# An antibody Fv against a Desulfobacteraceae nucleotidyltransferase

The binder covered a leucine-rich helix, a neighbouring strand and nearby loops on a nucleotidyltransferase from unclassified Desulfobacteraceae, possibly one domain of the full protein. All structures and outcomes here came from computation, and none was measured in an assay.

Target: MKRFLQKNREKILQLAYKHGASDVRVFDNPNPDHQNQIGFLVNLDQGRTLLDQGGLLMDLQELLNCEVYVFTEKGLKDDYRKRILKQAVVL

Starting Fv: VH: QVQLVESGGGVVQPGRSLRLSCAASGFTLSDYYMHWVRQAPGKGLEWVAIILSDGSEQYYADSVKGRFTISRDNSKNTLHLQMNSLRAEDTAIYYCARLNWPGLMPSFDDDKEVWGQGTTVTVSS VL: QSVLTQPPSVSEAPRQRVTISCSGSSSNSGRLPINWYQQFPGKAPKLLIYYNSNRPSGVSDRFSGSKSGTSASLAISGLQSEDEAYYYCAAFGDEDEPLVFGGGTKLTVL

Backbone model:
């Protein structure tokens, strides 16, 4: 997983920029019942919306050919927020 | 038990307004994005609106933009849909829902979708 | 405008397997993760499958989902009379519409 992400790091960051997303972090186990998935935690620029978040998901899913989760800090609920922020690693 | 209960439906004439309410119990509404979904008689499901957990952003289906307003009162654990300028095609059962949004909302084992029983809105002359 | 296309109805004999298709456009709805819902008349929908193939806790393993390209499929094995219902696919994350439902499929168990 880490080598795969590093190989695609520049493309991932370019897609994030396209959708107004920054501070790209990755985390494991977005859905503990399923494998072959990657979680991304991003910050959206001012003026960007949930629709930009969905567009980033579509592009990352196509690039990486796996289940992709795209979360923002604002979108996380308190219990899950602590878990995700503790795990997330800057890409 | 986790539950959503809608209210405020009724029979109204075209051009009038109704306000739907949804009371949540068994979970904290402010932790979740919330939706309204409707179903016209004999028809399929149609998404209507979403509101973010803190109420900062709302999104609407094109068919209701400018006429409907979704809102929430997290202190009372309630969700609302203000429906103005009602039309015959707005006739439907309206569901309040907490949905599992694949890939965009945290999807953890103990988070399940919650749907209310619905409230009926009939718009007729 | 995003569209998800389902057959209006499918039917199959008890104990057999049936599949319900859901097709989206290559530009929008077909690119998105798919949920599947079961709805009995007069009842609210119930989530059966999320993100193409994941089963929520409490959903029978007789239900399975898959997606290939812009086409998704719900499979029901070991058909029972209690499976007669309407089935909807749904896609999320579209730039134009955050959520869209398919037209629904009525399943009849012969």
């Amino acid at each position: 997983m880490k080598r795969f992400l590093q190989k695609n790091r520049e493309k991932i960051l370019q897609l994030a920029y396209k959708h107004g997303a920054s501070d790209v972090r990755v985390f494991d186990n977005p859905n503990p019942d399923h494998q072959n998935q990657i979680g991304f935690l991003v910050n959206l620029d001012q003026g960007r919306t949930l629709l930009d978040q969905g567009g980033l998901l579509m592009d990352l899913q196509e690039l990486l050919n796996c289940e992709v989760y795209v979360f923002t800090e604002k979108g996380l609920k308190d219990d899950y927020r602590k878990r995700i922020l503790k795990q997330a690693v800057v890409l | 038990q986790v539950q959503l209960v809608e209210s405020g439906g009724g029979v109204v004439q075209p051009g009038r307004s109704l306000r739907l309410s949804c009371a949540a119990s068994g979970f904290t509404l402010s932790d979740y994005y919330m939706h309204w979904v409707r179903q016209a008689p004999g028809k399929g499901l149609e998404w209507v609106a979403i509101i973010l957990s803190d109420g900062s952003e709302q999104y609407y289906a094109d068919s209701v933009k400018g006429r409907f307003t979704i809102s929430r009162d997290n202190s009372k654990n309630t969700l609302h849909l203000q429906m103005n300028s009602l039309r015959a095609e707005d006739t439907a059962i309206y569901y309040c829902a907490r949905l599992n949004w694949p890939g965009l909302m945290p999807s953890f084992d103990d988070d399940k979708e919650v749907w209310g029983q619905g409230t009926t809105v009939t718009v007729s002359s | 405008q995003s569209v998800l296309t389902q057959p209006p109805s499918v039917s199959e004999a008890p104990r057999q397997r049936v599949t319900i298709s859901c097709s989206g456009s290559s530009s929008n709805s077909g690119r998105l993760p798919i949920n599947w819902y079961q709805q009995f008349p007069g009842k609210a929908p119930k989530l059966l499958i999320y993100y193409n193939s994941n089963r929520p806790s409490g959903v029978s393993d007789r239900f399975s989902g898959s997606k290939s390209g812009t086409s998704a499929s719900l499979a029901i094995s070991g058909l029972q009379s209690e499976d007669e219902a309407y089935y909807y696919c749904a896609a999320f994350g579209d730039e134009d519409e955050p959520l869209v439902f398919g037209g629904g499929t009525k399943l009849t168990v012969l």

Numbering is sequential along each chain. H: and L: mark the binder's heavy and light chains, and target residues have no prefix. Each design was built from, and compared with, the best design so far.

## Design 1: H:Tyr33 to Leu, H:Ile50 to Val, H:Pro106 to Glu

With these changes, predicted binding was about the same. In CDR-H3, H:Pro106 had packed against Phe71 and Leu76, whereas glutamate only brushed that area. The other two positions had little contact to lose. The starting design was retained.

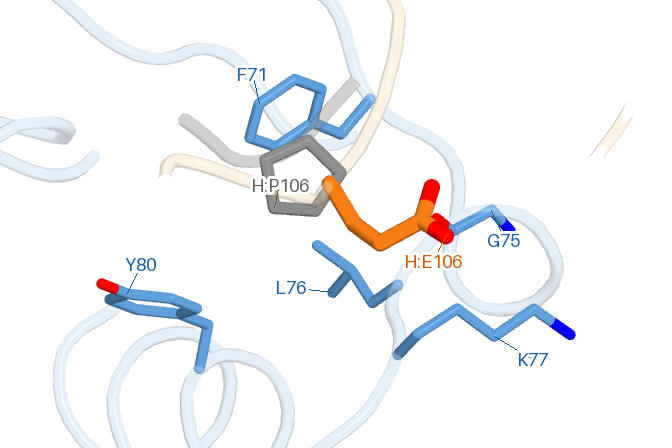
H:Pro106 to Glu near Phe71 and Leu76, with the old side chain gray, the new one orange and target residues blue. These views use one predicted model apiece and draw its polar contacts as dashes; only those that persist from model to model count as bonds in the text.

## Design 2: H:Ile50 to Leu, H:Met105 to Asp, L:Tyr50 to Phe, L:Ser53 to Lys

Predicted binding after these changes was stronger. In CDR-L2, L:Ser53 had made no lasting contact, but lysine formed a salt bridge with Glu67 on the strand. Framework residue L:Phe50 settled against His34, where tyrosine had only grazed Asn31. Both heavy-chain positions stayed peripheral. The added charge pairing and aromatic packing plausibly explained the gain, and all four changes were carried forward.

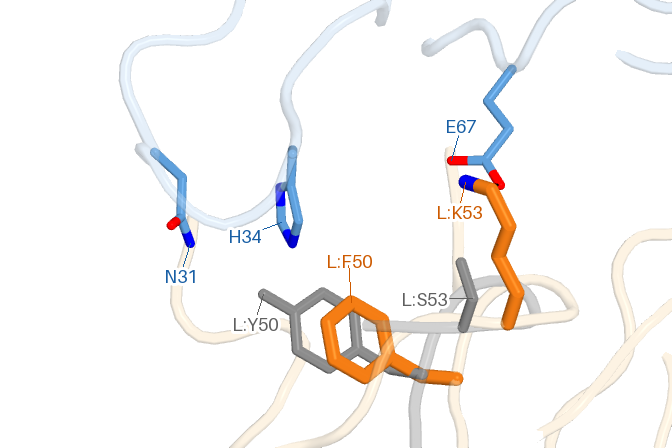
L:Tyr50 to Phe and L:Ser53 to Lys, with Asn31, His34 and Glu67.

## Design 3: H:Asn100 to Tyr, H:Trp101 to Phe, H:Ser107 to Phe

Modelled binding was enhanced by this CDR-H3 set. H:Phe107 packed against Tyr80, replacing a backbone hydrogen bond made by serine, and H:Pro102 gained contact with Tyr69. H:Tyr100 only skimmed Asn31, while H:Phe101 gave up tryptophan's packing on Leu50 and H:Phe108 left Ile84. Packing against the target's tyrosines may have outweighed those losses. This became the best design so far.

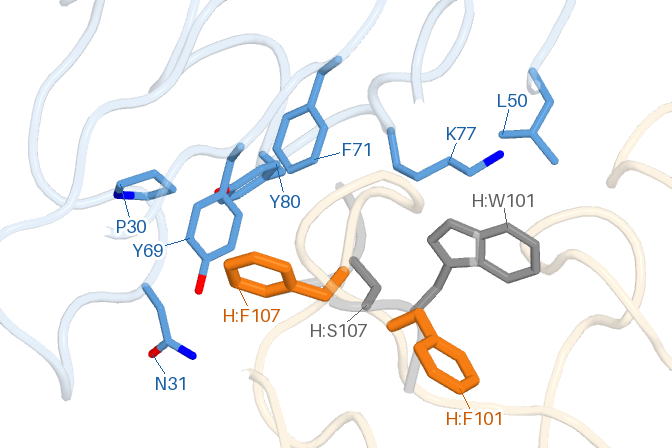
H:Ser107 to Phe and H:Trp101 to Phe, with Leu50, Tyr69 and Tyr80.

## Design 4: H:Leu104 to Met, H:Phe107 to Leu, L:Arg31 to Ile

In silico, this variant's affinity declined sharply. In CDR-L1, L:Arg31 had packed on Met58, hydrogen-bonded to Gln61 through backbone and formed salt bridges with Asp59 and Glu62. Isoleucine, which cannot pair with acids, scarcely reached the helix. H:Leu107 traded Tyr80 for Lys77. H:Met104 kept leucine's contacts with Gln53, Gly54 and Leu57, so the other changes seemed likelier causes.

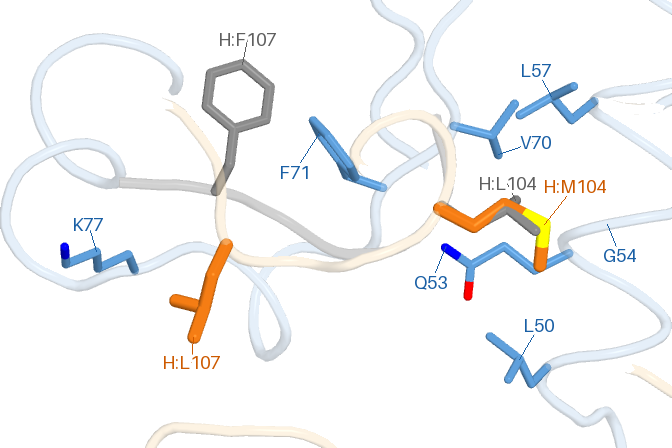
H:Leu104 to Met and H:Phe107 to Leu, with Gln53, Gly54, Leu57 and Lys77.

## Design 5: H:Asp31 to His, H:Gly103 to Leu, L:Arg31 to Phe, L:Asn54 to Ser

The computed call was much worse, and the pose moved. H:Gly103 had made a backbone hydrogen bond with Val70. Leucine lost it and occupied the helix patch previously held by H:Leu104, suggesting that a side chain here rearranged the loop. L:Phe31 formed no salt bridges, and L:Ser54 dropped hydrogen bonds to His34 and Glu67. H:His31 stayed marginal.

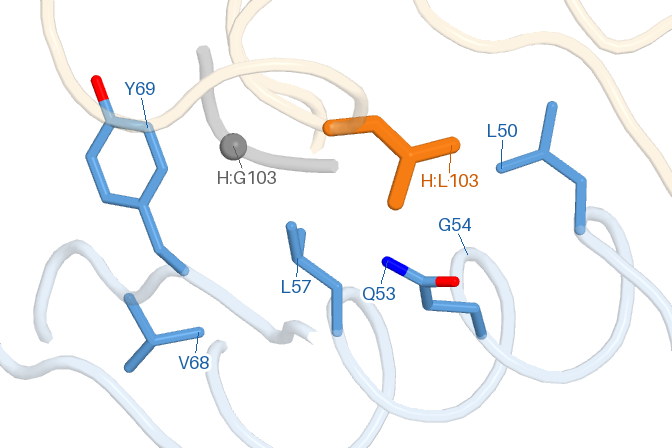
H:Gly103 to Leu, with Leu50, Gln53, Gly54 and Leu57.

## Design 6: H:Asp31 to Ile, H:Leu104 to Asn, H:Phe108 to Leu

After these changes, the binder was expected to bind far more loosely, and no reliable pose emerged. Only H:Leu104 had been firmly engaged, so placing polar asparagine against the largely nonpolar helix patch was the likeliest problem.

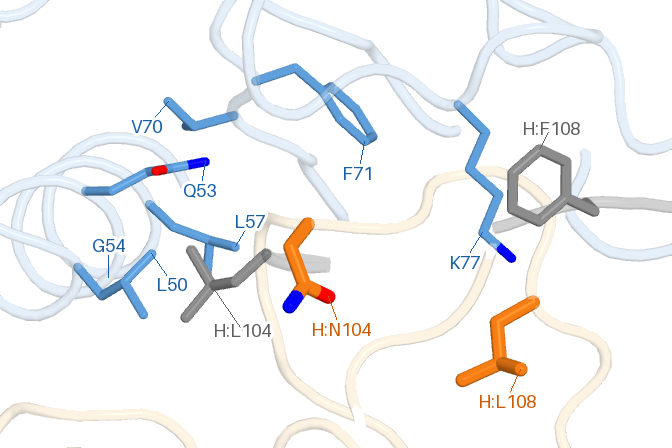
H:Leu104 to Asn and H:Phe108 to Leu, with Gly54, Leu57 and Lys77.

## Design 7: H:Ser53 to Glu, H:Phe108 to Glu, L:Arg31 to Asp

With these acids introduced, the predicted verdict was severe impairment. The binder could not be placed confidently. The heavy-chain positions had contributed little contact, but L:Asp31 put a negative charge where arginine had faced Asp59 and Glu62, probably exchanging attraction for repulsion.

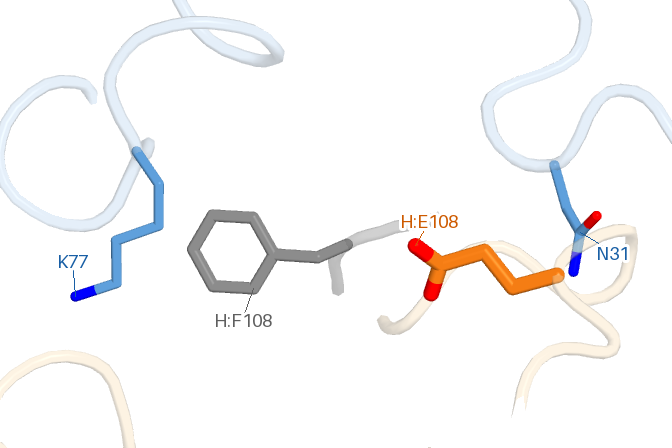
H:Phe108 to Glu near Asn31 and Lys77, with the variant laid onto the earlier pose.

## Design 8: H:Tyr59 to Phe, H:Tyr100 to Trp, L:Phe92 to Trp

Predicted binding after this set was much weaker. In CDR-H2, H:Tyr59 had hydrogen-bonded to the backbone of Leu50. Phenylalanine, lacking the hydroxyl, lost that bond and shifted its packing from Leu51 toward Thr49. L:Trp92 in CDR-L3 kept Leu50 and added Gly54, while H:Trp100 stayed peripheral. The hydroxyl may have mattered, although the bulkier rings could also have contributed.

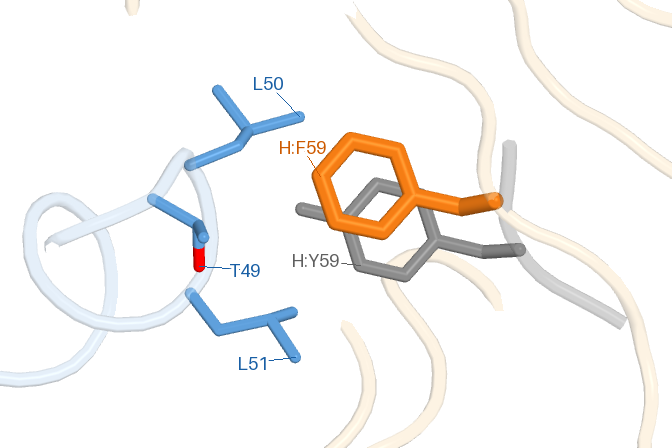
H:Tyr59 to Phe, with Thr49, Leu50 and Leu51.

## Design 9: H:Ser53 to Tyr, H:Phe108 to Tyr, L:Tyr51 to Ser

Modelled binding was greatly diminished by these changes, leaving no trustworthy pose. In CDR-L2, L:Tyr51 had lain across Glu67, Val68 and Tyr69, hydrogen-bonding to Gln61 and the Val68 backbone. Serine was presumably too short to span helix and strand. The other positions had been largely free of the target.

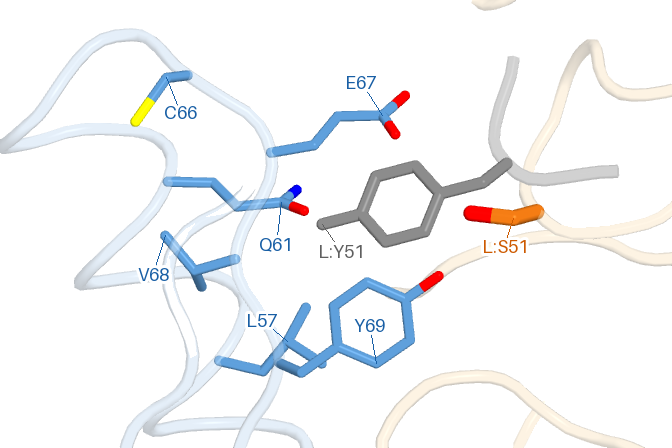
L:Tyr51 to Ser, with Gln61, Glu67, Val68 and Tyr69.

## Design 10: H:Leu50 to Ala, L:Leu32 to Gly, L:Pro33 to Leu, L:Asn52 to Asp

In silico, affinity fell far below the best design so far, and the pose was unresolved. L:Leu32 had covered Met58 and L:Pro33 had covered Leu57, while the other positions made only glancing contact. Adding glycine and removing proline may have loosened CDR-L1 as well as disturbing its hydrophobic packing.

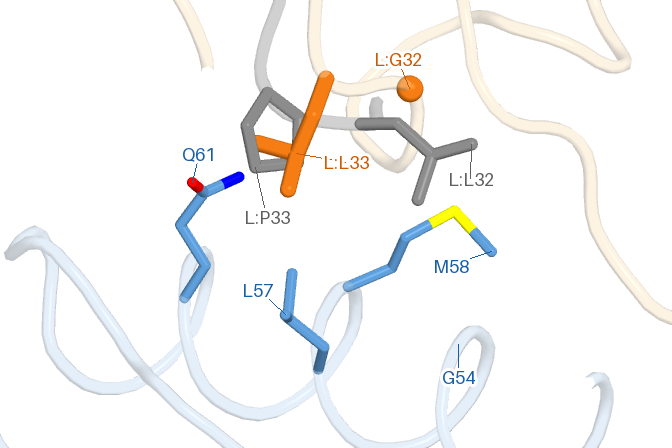
L:Pro33 to Leu and L:Leu32 to Gly near Leu57 and Met58, with the variant laid onto the earlier pose.

## Design 11: H:Gly103 to Ser, H:Leu104 to Asp, L:Gly93 to Pro

The computed call was far worse, with a displaced pose. H:Ser103 touched Gln53 instead of bonding to Val70. H:Asp104 left the helix for a salt bridge with Lys77, as might be expected of a charge placed on a nonpolar patch. L:Pro93 lost glycine's faint helix contacts.

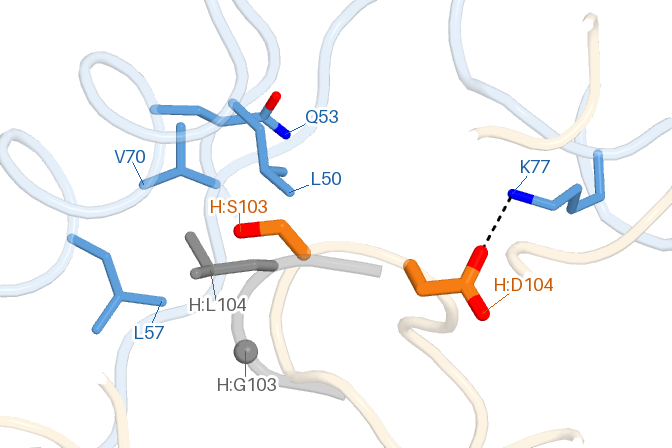
H:Leu104 to Asp and H:Gly103 to Ser near Gln53, Val70 and Lys77, with the old binder laid onto the new pose.

## Design 12: H:Gly103 to Ser, H:Phe108 to Glu, L:Arg31 to Asn

After these changes, predicted binding was much looser, with no dependable pose. They altered the glycine that bonded to Val70 and removed the charge facing Asp59 and Glu62, and either could have been responsible. H:Phe108 had held no lasting contact.

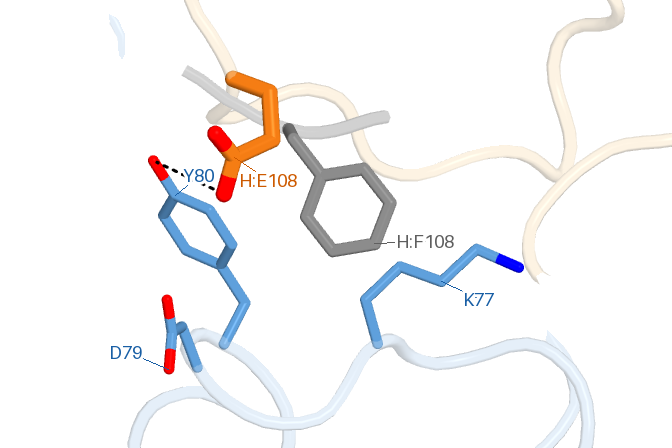
H:Phe108 to Glu, with Lys77, Asp79 and Tyr80.

## Design 13: H:Asp31 to Gln, H:Glu57 to His, H:Pro106 to Ile, L:Tyr51 to Phe

With this set introduced, the predicted verdict was marked impairment. L:Phe51 still packed on Glu67 and Tyr69 but could not hydrogen-bond to Gln61 or Val68. H:Gln31 gained a hydrogen bond to Asp78, H:His57 kept Thr49, and H:Ile106 packed more widely around Phe71. The decline despite these gains pointed tentatively to the missing hydroxyl.

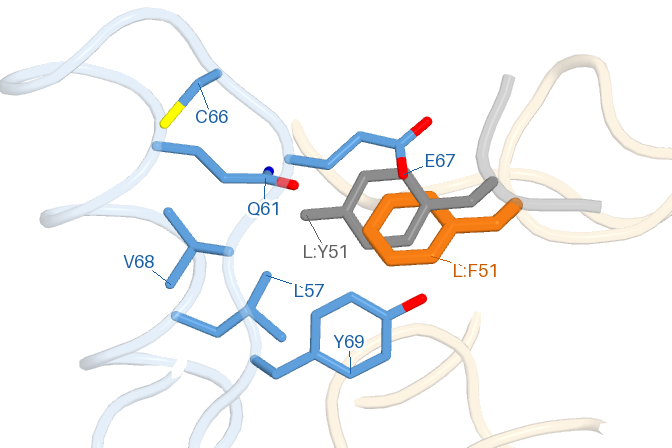
L:Tyr51 to Phe, with Gln61, Glu67, Val68 and Tyr69.

## Design 14: H:Ser53 to Tyr, H:Tyr59 to Phe, L:Leu32 to Met, L:Tyr51 to Gly

Predicted binding was far weaker, and the binder shifted. L:Gly51 no longer held the strand, H:Phe59 lost the bond to Leu50, and H:Tyr53 found no partner. L:Met32 reached Leu57 as well as Met58, apparently too little to offset losing both tyrosines.

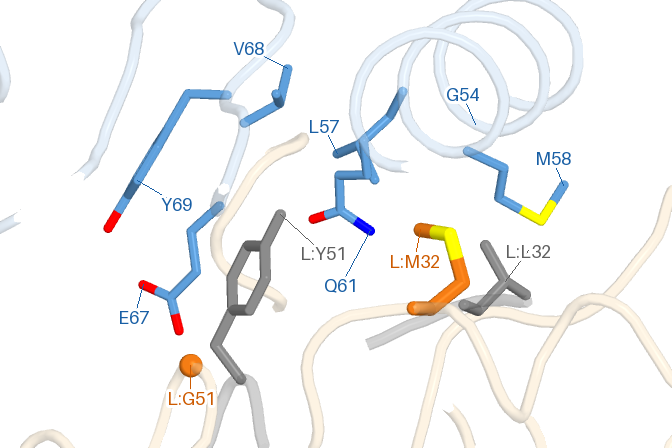
L:Tyr51 to Gly and L:Leu32 to Met, with Leu57, Met58, Gln61 and Tyr69.

## Design 15: H:Leu104 to Met, H:Phe107 to Gly, L:Tyr51 to Asn

Modelled binding was heavily diminished by these changes. H:Met104 again covered the helix patch, but H:Gly107 lost Tyr80 and L:Asn51 barely reached Gln61 and Glu67. Removing the two aromatic rings probably accounted for much of the drop.

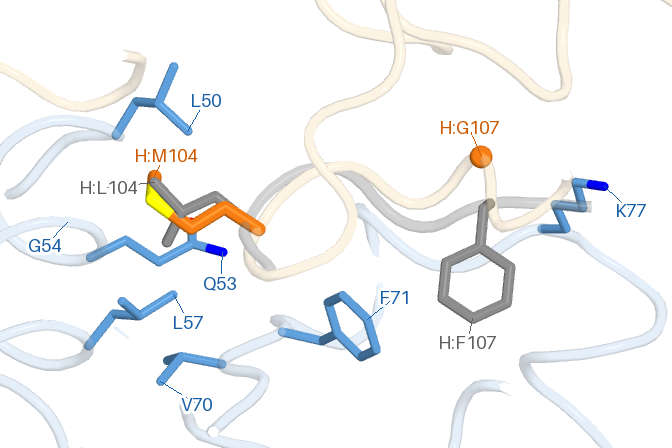
H:Leu104 to Met and H:Phe107 to Gly, with Gly54, Leu57 and Lys77.

## Design 16: H:Leu104 to Met, L:Leu32 to Ile, L:Asn54 to Arg

In silico, affinity declined steeply. This time H:Met104 packed only on Leu50, while L:Ile32 kept Met58. L:Arg54 replaced asparagine's hydrogen bonds with a salt bridge to Glu67, and L:Lys53 lost its own. The neighbouring positive charges may have competed for that acid.

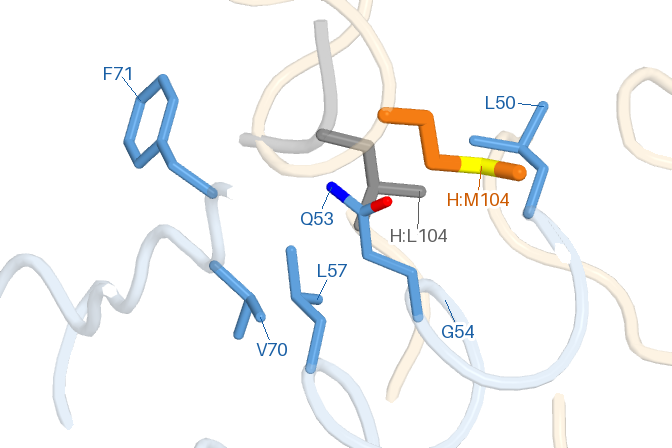
H:Leu104 to Met, with Leu50, Gln53, Gly54 and Leu57.

## The resulting Fv

Design 3, which included the changes from design 2, was the best overall. It was predicted to bind far better than the start, with a moderately confident interface.

Final Fv: VH: QVQLVESGGGVVQPGRSLRLSCAASGFTLSDYYMHWVRQAPGKGLEWVALILSDGSEQYYADSVKGRFTISRDNSKNTLHLQMNSLRAEDTAIYYCARLYFPGLDPFFDDDKEVWGQGTTVTVSS VL: QSVLTQPPSVSEAPRQRVTISCSGSSSNSGRLPINWYQQFPGKAPKLLIFYNKNRPSGVSDRFSGSKSGTSASLAISGLQSEDEAYYYCAAFGDEDEPLVFGGGTKLTVL

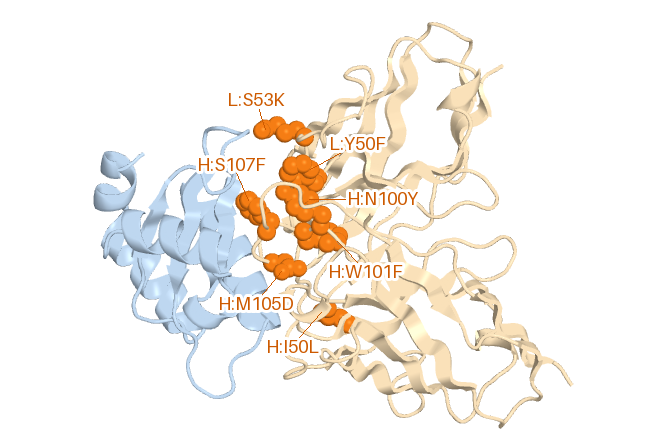
The final complex, with the target pale blue, the binder pale orange and side chains that differ from the start as orange spheres.

## What the target wants

Changes always came in groups, so these preferences are inferences. Along the helix, the predictions favored nonpolar cover from H:Leu104, L:Leu32 and L:Pro33, with L:Arg31 pairing with Asp59 and Glu62. At the strand, they favored H:Gly103 for the backbone bond to Val70 and L:Lys53 beside L:Asn54 for Glu67. Tyrosines at L:51 and H:59 supplied both packing and hydrogen bonds, while phenylalanines at H:107 and L:50 suited Tyr80 and His34.

The predictions disfavored polar residues at H:104, a side chain at H:103, loss of the positive charge at L:31 and replacement of either tyrosine, even by phenylalanine. Methionine at H:104 appeared only in poorer designs, although it sometimes preserved the packing. New contacts toward Lys77 and Asp78 never rescued a design that had lost these central interactions.